# Mutations at the interface of a minibinder and a nucleotidyltransferase

The binder covers a mostly helical surface of a nucleotidyltransferase from Burkholderiales. This surface runs from the target's N-terminal helix, where polar and aliphatic side chains sit together, across neighbouring helices bearing aromatic and charged residues.

Target sequence: MTSTTLDNLVRIGKLKSQPPSRGEFESLLNLARTLLVTVTDSKGMATESQFVLAYDAAHAASRAALRAFGYRSEDRYLVFQCLEHTIGWPPEKWRILDTCHRRRNAAEYEGNVDLPASLTAELVGLTAELIDSASGLDHMLPSD

Starting binder, 66 residues: GEREQEIADIQQFISISEVYLADHLEDRVAAVGSFGADIREIEKEIRDTIEDIEHYERHLAKAKAA

Predicted complex (target, then binder):
């Protein structure tokens, strides 16, 4: 399945077209799963650590979705924006990840917690949903 | 048709980038007032976002002129 919007992003130089790779798709998705399992299985993990790992999982799964469609992005925000066109997430949903990106940068730089526990929980839940949706794209990958 | 969809897509990219710019400007205001925060990184994000908007606006003008 191809999106006219994703092709327009390629045409204006914001996205790159690149044939899907099953190995790369599986590597990204496995990374996302491992990071999320680490968060959900660990007892006593600091909220900041949960947040960073869940965010990294969401980012990896979003890249996997884009790669399944045959595109690649080096822009950290565009990867989340493209979820509208890969797994059908509406803007109010994928923009939560943009908010998390900004908060992740502040948390890592400052070493200070300004992360609501409710935002971290929402991110973990969204990331689980994202991984499930990206996993459903497996049928688009070429056979090895 | 295809031209109308391209124009609509670019307009959406601009709108999204304008939201990012507003967020980064708010971050800069907060950073100046509270501690030796990463002001250089925030200012880089602002510049990059402005460049994105200018890039999209050039392509929007091109699409409208076709």
């Amino acid at each position: 399945m191809t999106s006219t919007t994703l092709d327009n992003l390629v045409r204006i130089g914001k996205l790159k077209s690149q044939p899907p790779s099953r190995g790369e798709f599986e590597s990204l998705l496995n990374l996302a799963r491992t990071l999320l399992v680490t968060v959900t299985d660990s007892k006593g993990m600091a909220t900041e650590s949960q947040f960073v790992l869940a965010y990294d999982a969401a980012h990896a799964a979003s890249r996997a979705a884009l790669r399944a469609f045959g595109y690649r992005s080096e822009d950290r925000y565009l990867v989340f924006q493209c979820l509208e066109h890969t797994i059908g997430w509406p803007p109010e949903k994928w923009r939560i990840l943009d908010t998390c990106h900004r908060r992740r940068n502040a948390a890592e730089y400052e070493g200070n917690v300004d992360l609501p526990a409710s935002l971290t929980a929402e991110l973990v839940g969204l990331t689980a949903e994202l991984i499930d949706s990206a996993s459903g794209l497996d049928h688009m990958l070429p056979s090895d | 048709g295809e031209r109308e969809q391209e124009i609509a897509d670019i307009q959406q990219f601009i709108s999204i980038s304008e939201v990012y710019l507003a967020d980064h400007l708010e971050d800069r205001v907060a950073a100046v007032g509270s501690f030796g925060a990463d002001i250089r990184e925030i200012e880089k994000e602002i510049r990059d976002t402005i460049e994105d908007i200018e890039h999209y606006e050039r392509h929007l003008a091109k699409a409208k002129a076709a």

The binder's first helix lays Asp9 and Phe13 against the target's N-terminal helix, and Tyr20, Asp23 and Asp27 alongside target Asp98 and Arg102. Its second helix reaches from target Tyr109 back to target Ile12 and Lys14.

All structures here are computed, and each mutation's effect is inferred from a prediction, not measured. Each candidate is made from, and compared with, the best design so far, called the template.

## Aspartate 9 to tyrosine

Mutating aspartate 9 to tyrosine is predicted to weaken binding. The aspartate hydrogen-bonds to target Thr5 and Asn8, whereas the mutant binder cannot be placed reliably. A bulky ring may fit this polar site poorly.

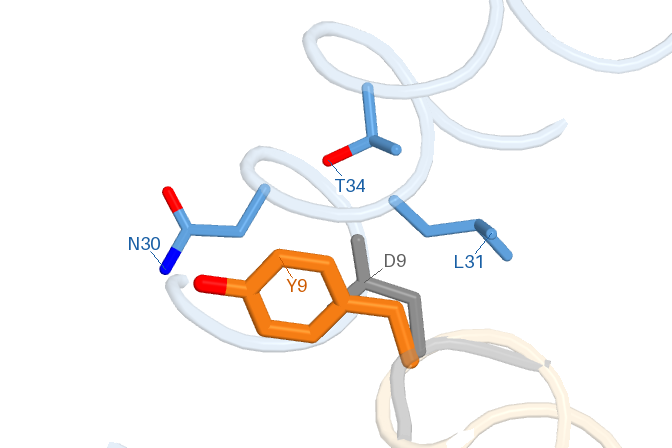
Aspartate 9 to tyrosine, with the old binder overlaid on the new pose, showing the old side chain gray, the new orange, and target Asn30, Leu31 and Thr34 blue. These views use one predicted model apiece and draw its polar contacts as dashes; the description keeps to bonds found in a majority of the models.

## Aspartate 9 to leucine

Aspartate 9 to leucine comes out behind in the prediction. Leucine is closer to aspartate in size, but its side chain cannot hydrogen-bond to target Thr5 or Asn8, perhaps explaining why the binder's placement is again uncertain.

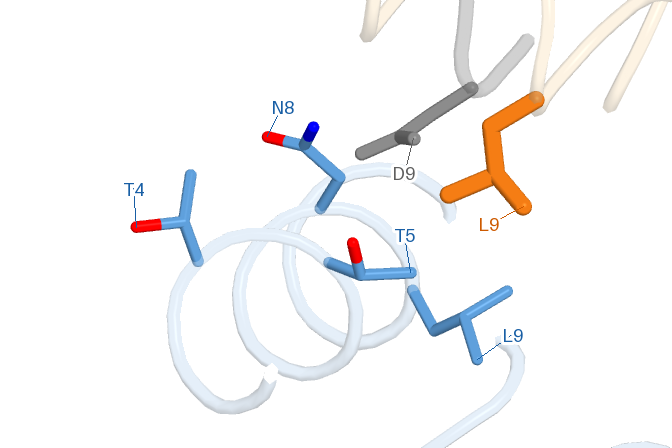
Aspartate 9 to leucine, beside target Thr5 and Asn8.

## Aspartate 23 to leucine and histidine 59 to tyrosine

With aspartate 23 mutated to leucine and histidine 59 to tyrosine, the modelled interface deteriorates. In the template, Asp23 forms a salt bridge with target Arg102, and His59, on the second helix, rests against target Ile12. Leucine cannot keep that bridge, but no dependable complex emerges, and neither mutation can be blamed alone.

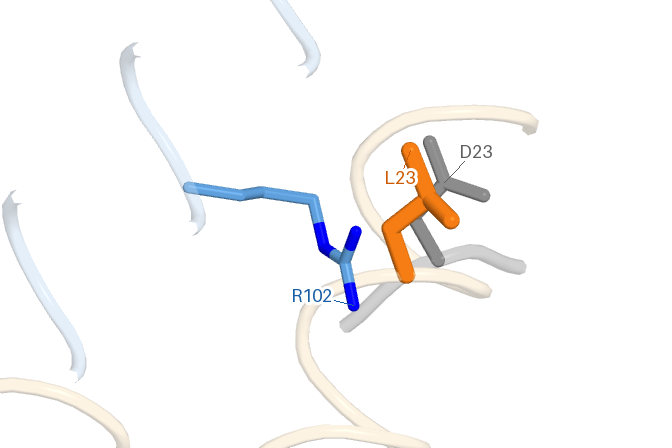
Aspartate 23 to leucine, with target Arg102.

## Phenylalanine 13 to isoleucine and alanine 37 to valine

Together, phenylalanine 13 to isoleucine and alanine 37 to valine are predicted to destabilize the complex. Binder Phe13 lies against target Thr5, Leu9 and Ile12, while binder Ala37 only grazes target Tyr109. Losing the ring is a plausible cause, although the mutations are not separated and the new pose is doubtful.

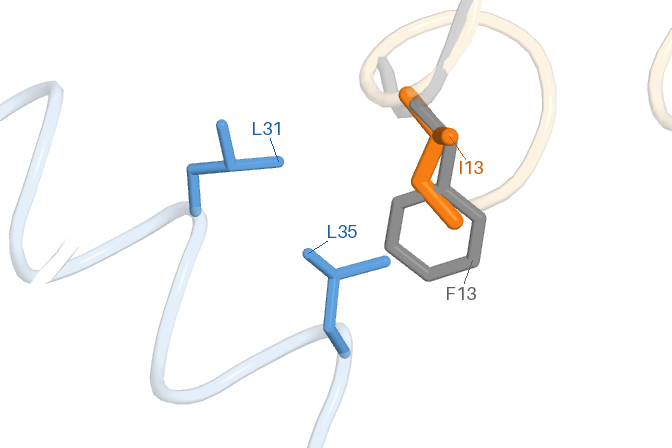
Phenylalanine 13 to isoleucine, with target Leu31 and Leu35 and the old binder overlaid on the new pose.

## Phenylalanine 35 to valine

Phenylalanine 35 to valine leaves the prediction essentially unchanged. In the binder's loop, the phenylalanine only brushes target Glu110 and valine finds no lasting contact, so the ring apparently contributes little. The template stays.

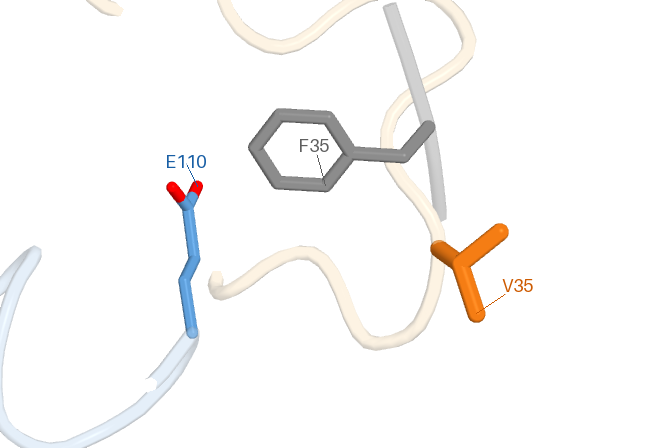
Phenylalanine 35 to valine, with target Glu110.

## Aspartate 9 to glutamine

The candidate carrying aspartate 9 to glutamine falls behind in the prediction. Glutamine is polar but longer than aspartate, which may matter beside target Thr5 and Asn8. The modelled arrangement is too uncertain to show its contacts.

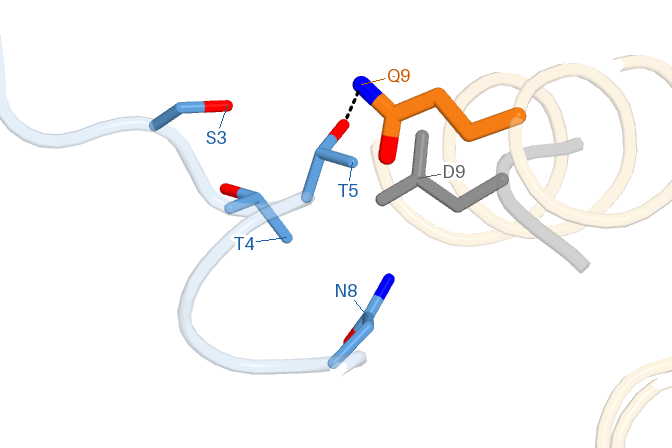
Aspartate 9 to glutamine, near target Thr4, Thr5 and Asn8.

## Glutamate 6 to leucine

Mutating glutamate 6 to leucine is predicted to strengthen binding greatly. Both side chains, early in the first helix, lie against target Asn8, but leucine probably does so without the cost of partly burying a charge. Elsewhere, binder Ile10, His24 and Glu41 gain contact with target Ile12, Arg102 and Tyr109 respectively, while binder Asp38 slips away from that tyrosine. This candidate becomes the template.

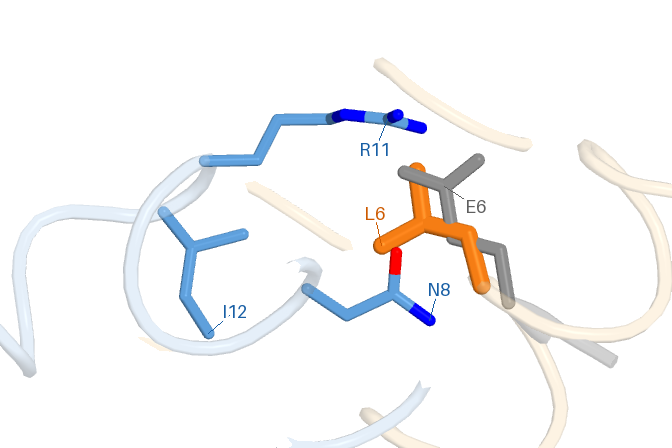
Glutamate 6 to leucine, with target Asn8, Arg11 and Ile12.

## Histidine 55 to arginine and tyrosine 56 to glutamine

Histidine 55 to arginine with tyrosine 56 to glutamine comes out far behind in the prediction. On the second helix, His55 hydrogen-bonds to the backbone of target Ile12 and touches target Lys14, while Tyr56 leans on both. The mutant has no trustworthy placement. Lost aromatic packing or a positive charge near the lysine could each be responsible.

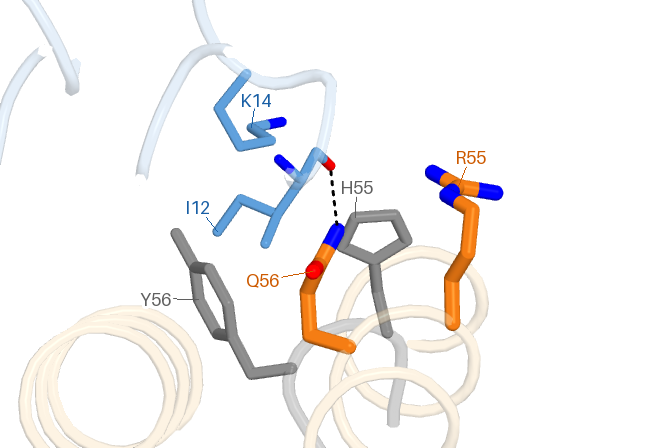
Histidine 55 to arginine and tyrosine 56 to glutamine, with target Ile12 and Lys14.

## Aspartate 38 to tyrosine

When aspartate 38 is mutated to tyrosine, the modelled interface improves. Near the start of the second helix, the aspartate scarcely reaches target Tyr109, whereas the ring spreads over target Ala106, Tyr109 and Glu110, probably burying more surface. Binder Ser34 and Phe35 also engage target Glu110, and binder Leu6 reaches target Arg11. Tyr38 joins Leu6 in the template.

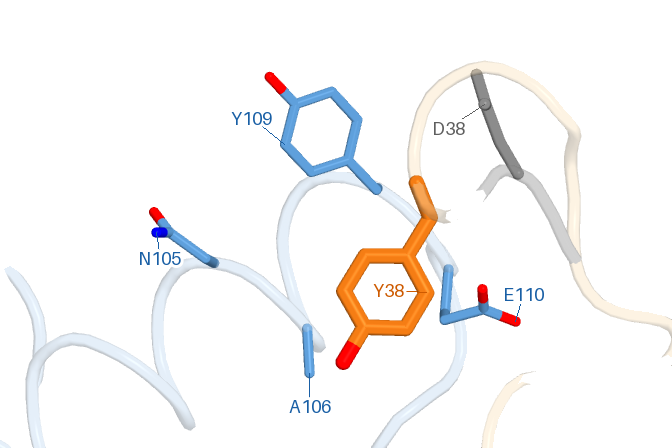
Aspartate 38 to tyrosine, with target Ala106, Tyr109 and Glu110.

## Histidine 24 to tyrosine

Histidine 24 to tyrosine is expected to weaken binding. This first-helix position keeps its contacts with target Tyr77 and Arg102 and even adds a hydrogen bond to the former. Binder Leu6 loses touch with target Arg11, but the local contacts do not explain the result.

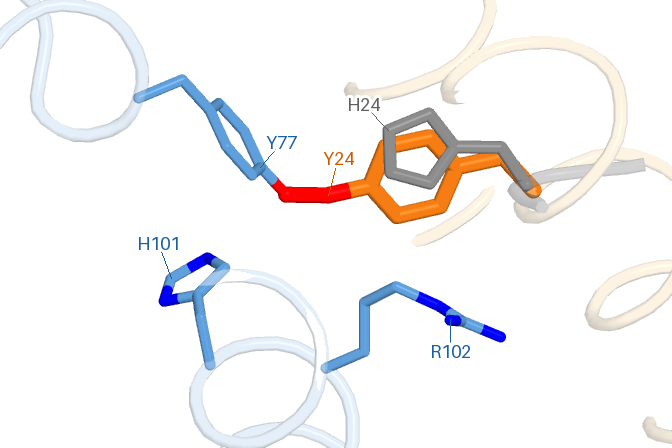
Histidine 24 to tyrosine, beside target Tyr77 and Arg102.

## Aspartate 9 to glutamine, with Leu6 and Tyr38 present

On this template, aspartate 9 to glutamine is predicted to destabilize the complex severely. Glutamine keeps the hydrogen bonds to target Thr5 and Asn8, and binder Glu45 bonds to target His101, so the contacts reveal no obvious defect. Accommodating the longer, more flexible side chain may carry a cost.

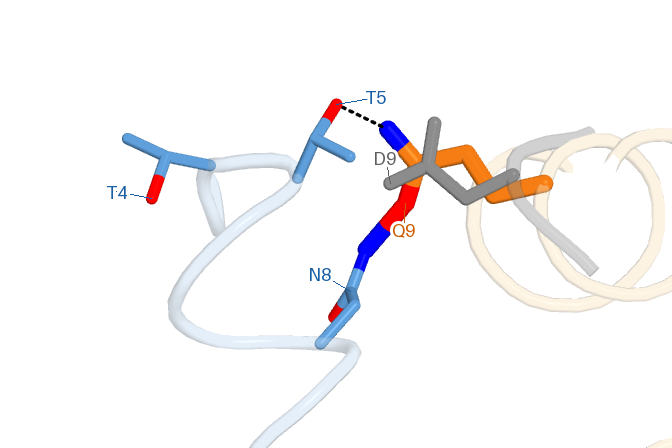
Aspartate 9 to glutamine, with target Thr5 and Asn8.

## Isoleucine 10 to leucine

Isoleucine 10 to leucine makes little difference to predicted binding. Either isomer offers a hydrophobic contact from the first helix to target Ile12, suggesting that branching matters little here. The template keeps isoleucine.

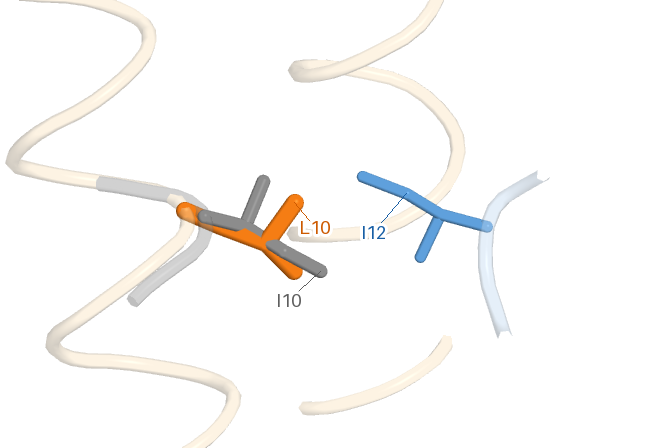
Isoleucine 10 to leucine, beside target Ile12.

## Aspartate 23 to glutamate

Mutating aspartate 23 to glutamate comes out level in the prediction. Both acids form salt bridges with target Arg95 and Arg102, whose flexible side chains presumably absorb the extra length. Aspartate is retained.

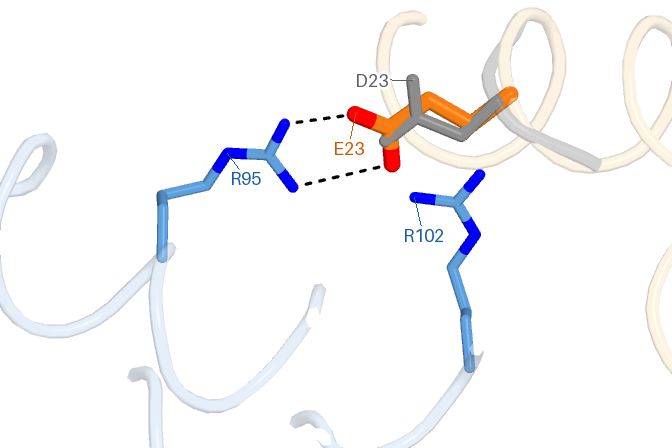
Aspartate 23 to glutamate, with target Arg95 and Arg102.

## Phenylalanine 13 to glutamate

With phenylalanine 13 mutated to glutamate, the modelled interface deteriorates. Glutamate still touches target Leu9 and hydrogen-bonds to target Gln81, but gives up target Thr5 and Ile12. Binder Asp9 settles against target Asn8, while binder Leu6 leaves target Arg11. The new hydrogen bond seems poor compensation for putting a charge on a largely hydrophobic patch.

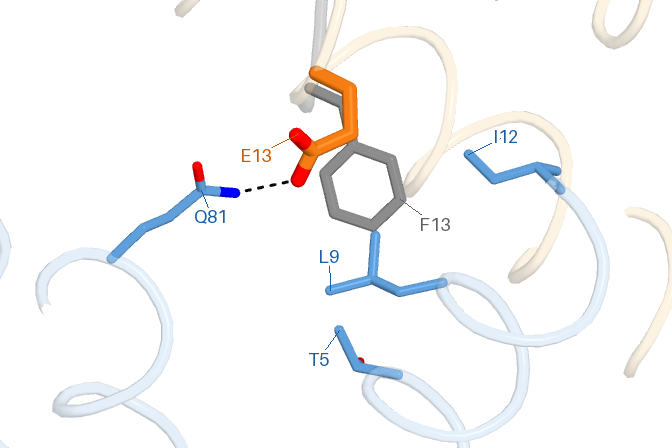
Phenylalanine 13 to glutamate, among target Thr5, Leu9, Ile12 and Gln81.

## Glutamate 41 to methionine

Glutamate 41 to methionine has no clear effect on predicted stability. From the second helix, methionine lies against target Tyr109 as glutamate does, and also reaches target Asn105. The added contact brings no evident benefit, and the mutation is not kept.

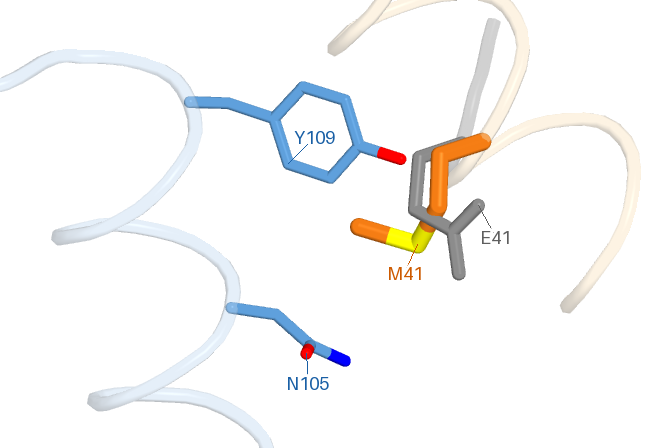
Glutamate 41 to methionine, with target Asn105 and Tyr109.

## Tyrosine 20 to arginine and phenylalanine 35 to serine

Tyrosine 20 to arginine with phenylalanine 35 to serine comes out ahead in the prediction. Binder Tyr20 rests on target Tyr77 and hydrogen-bonds to target Asp98. Arginine instead forms a salt bridge with that aspartate and stays against target Tyr77, adding hydrogen bonds to its backbone and to target Gln81.

In the binder's loop, Ser35 replaces the ring's contact with target Glu110 by side-chain and backbone hydrogen bonds, while binder Ser34 loses its own bond there. Both new residues suit their acidic partners, so neither can take sole credit. Both enter the template.

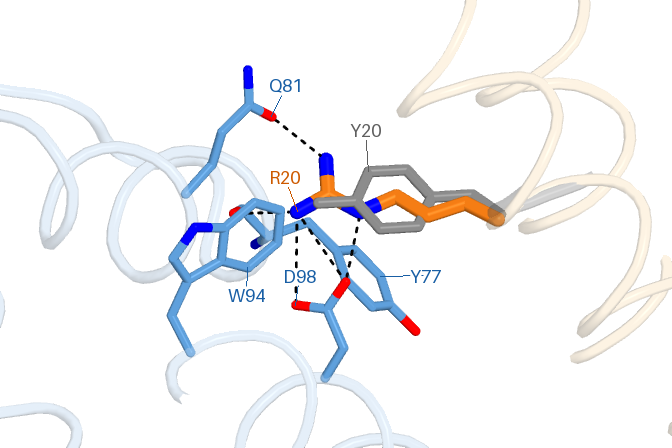
Tyrosine 20 to arginine, among target Tyr77, Gln81, Trp94 and Asp98.

## Aspartate 52 to glutamine and histidine 55 to tyrosine

After aspartate 52 to glutamine and histidine 55 to tyrosine, predicted binding holds steady. Glutamine gives up a salt bridge with target Lys14 but removes a like charge near target Asp75. Tyrosine preserves the histidine's contacts and adds packing against target Ile12. Gains and losses may cancel, and neither mutation is carried forward.

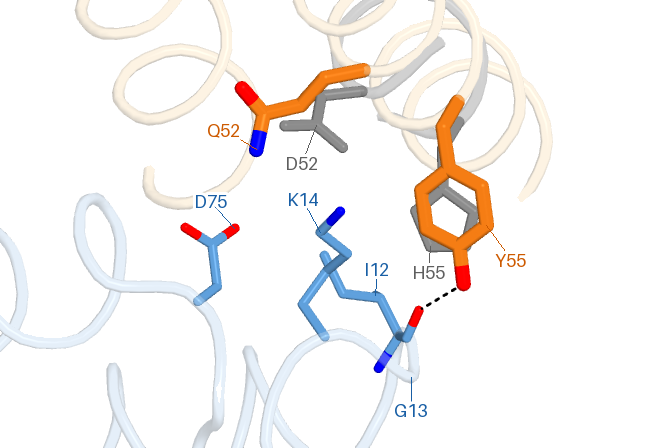
Aspartate 52 to glutamine and histidine 55 to tyrosine, with target Ile12, Lys14 and Asp75.

## Aspartate 9 to asparagine

Aspartate 9 to asparagine roughly matches the template in the prediction. Asparagine keeps the hydrogen bonds to target Thr5 and Asn8 with nearly the same shape. Set beside tyrosine, leucine and glutamine, this suggests that short length and polarity matter more than charge. Aspartate remains.

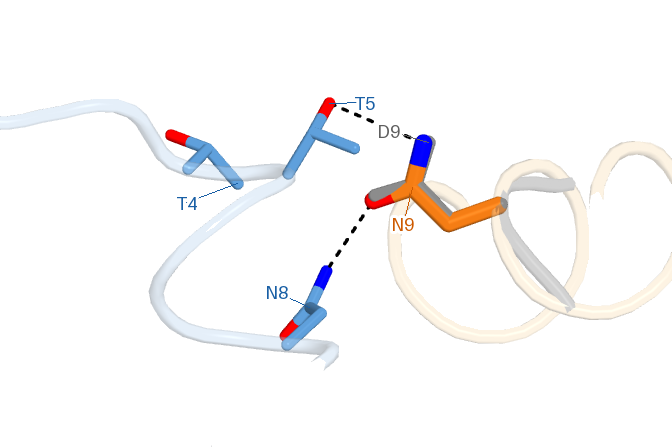
Aspartate 9 to asparagine, beside target Thr5 and Asn8.

## Phenylalanine 13 to valine and histidine 24 to tyrosine

Combining phenylalanine 13 to valine with histidine 24 to tyrosine is predicted to weaken binding sharply. Valine merely skims target Leu9 and misses target Thr5 and Ile12. Binder Tyr24 again hydrogen-bonds to target Tyr77, while binder Arg20 loses its polar links to target Tyr77, Gln81 and Asp98. Tyr24 alone is unfavorable on an earlier template, so both mutations may contribute.

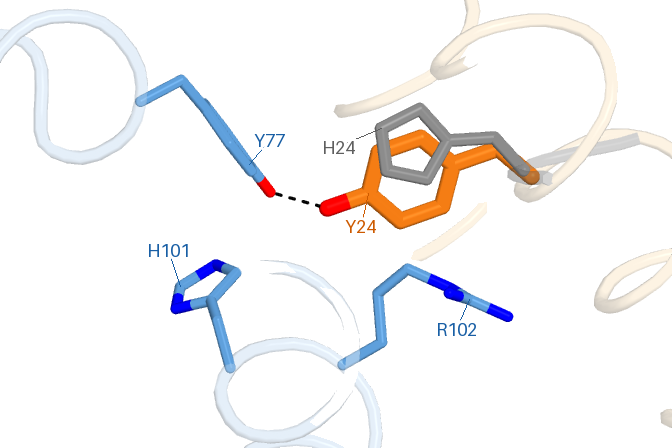
Histidine 24 to tyrosine, with target Tyr77, His101 and Arg102.

## The resulting design

The best design combines glutamate 6 to leucine, tyrosine 20 to arginine, phenylalanine 35 to serine and aspartate 38 to tyrosine. It comes out far ahead of the start in the prediction, with a confidently modelled interface.

Final sequence: GEREQLIADIQQFISISEVRLADHLEDRVAAVGSSGAYIREIEKEIRDTIEDIEHYERHLAKAKAA

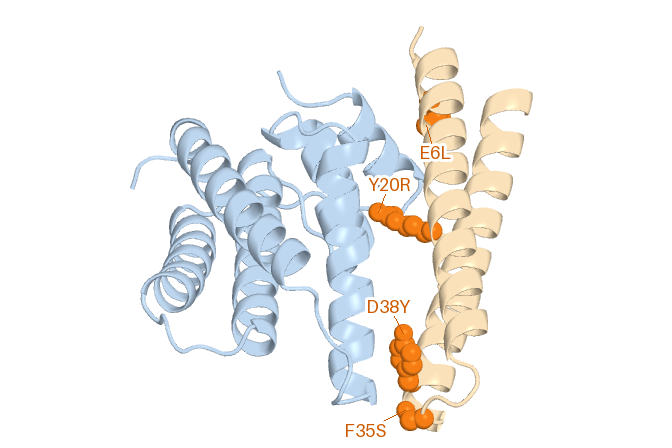
The whole complex, with the target pale blue, the binder pale orange and side chains that differ from the start as orange spheres.

## What the predictions favor

Against the target's N-terminal helix, the predictions favor hydrophobic binder residues around a short polar one: leucine at 6, isoleucine or leucine at 10 and phenylalanine at 13, with aspartate or asparagine at 9. Rings at binder positions 55 and 56 appear to suit target Ile12 and Lys14.

Centrally, the favored binder sets Ile16 against target Gln81 and Trp94, and offers His24 and acids at 23 and 27 to target Arg102. At the far end, binder Tyr38 covers the surface around target Tyr109. Binder Arg20 and Ser35, favored as a pair, complement target Asp98 and Glu110.

The predictions discourage long or nonpolar side chains at binder position 9, a charge or probably a smaller residue at 13, tyrosine at 24, and replacing the rings at 55 and 56 together with flexible polar residues.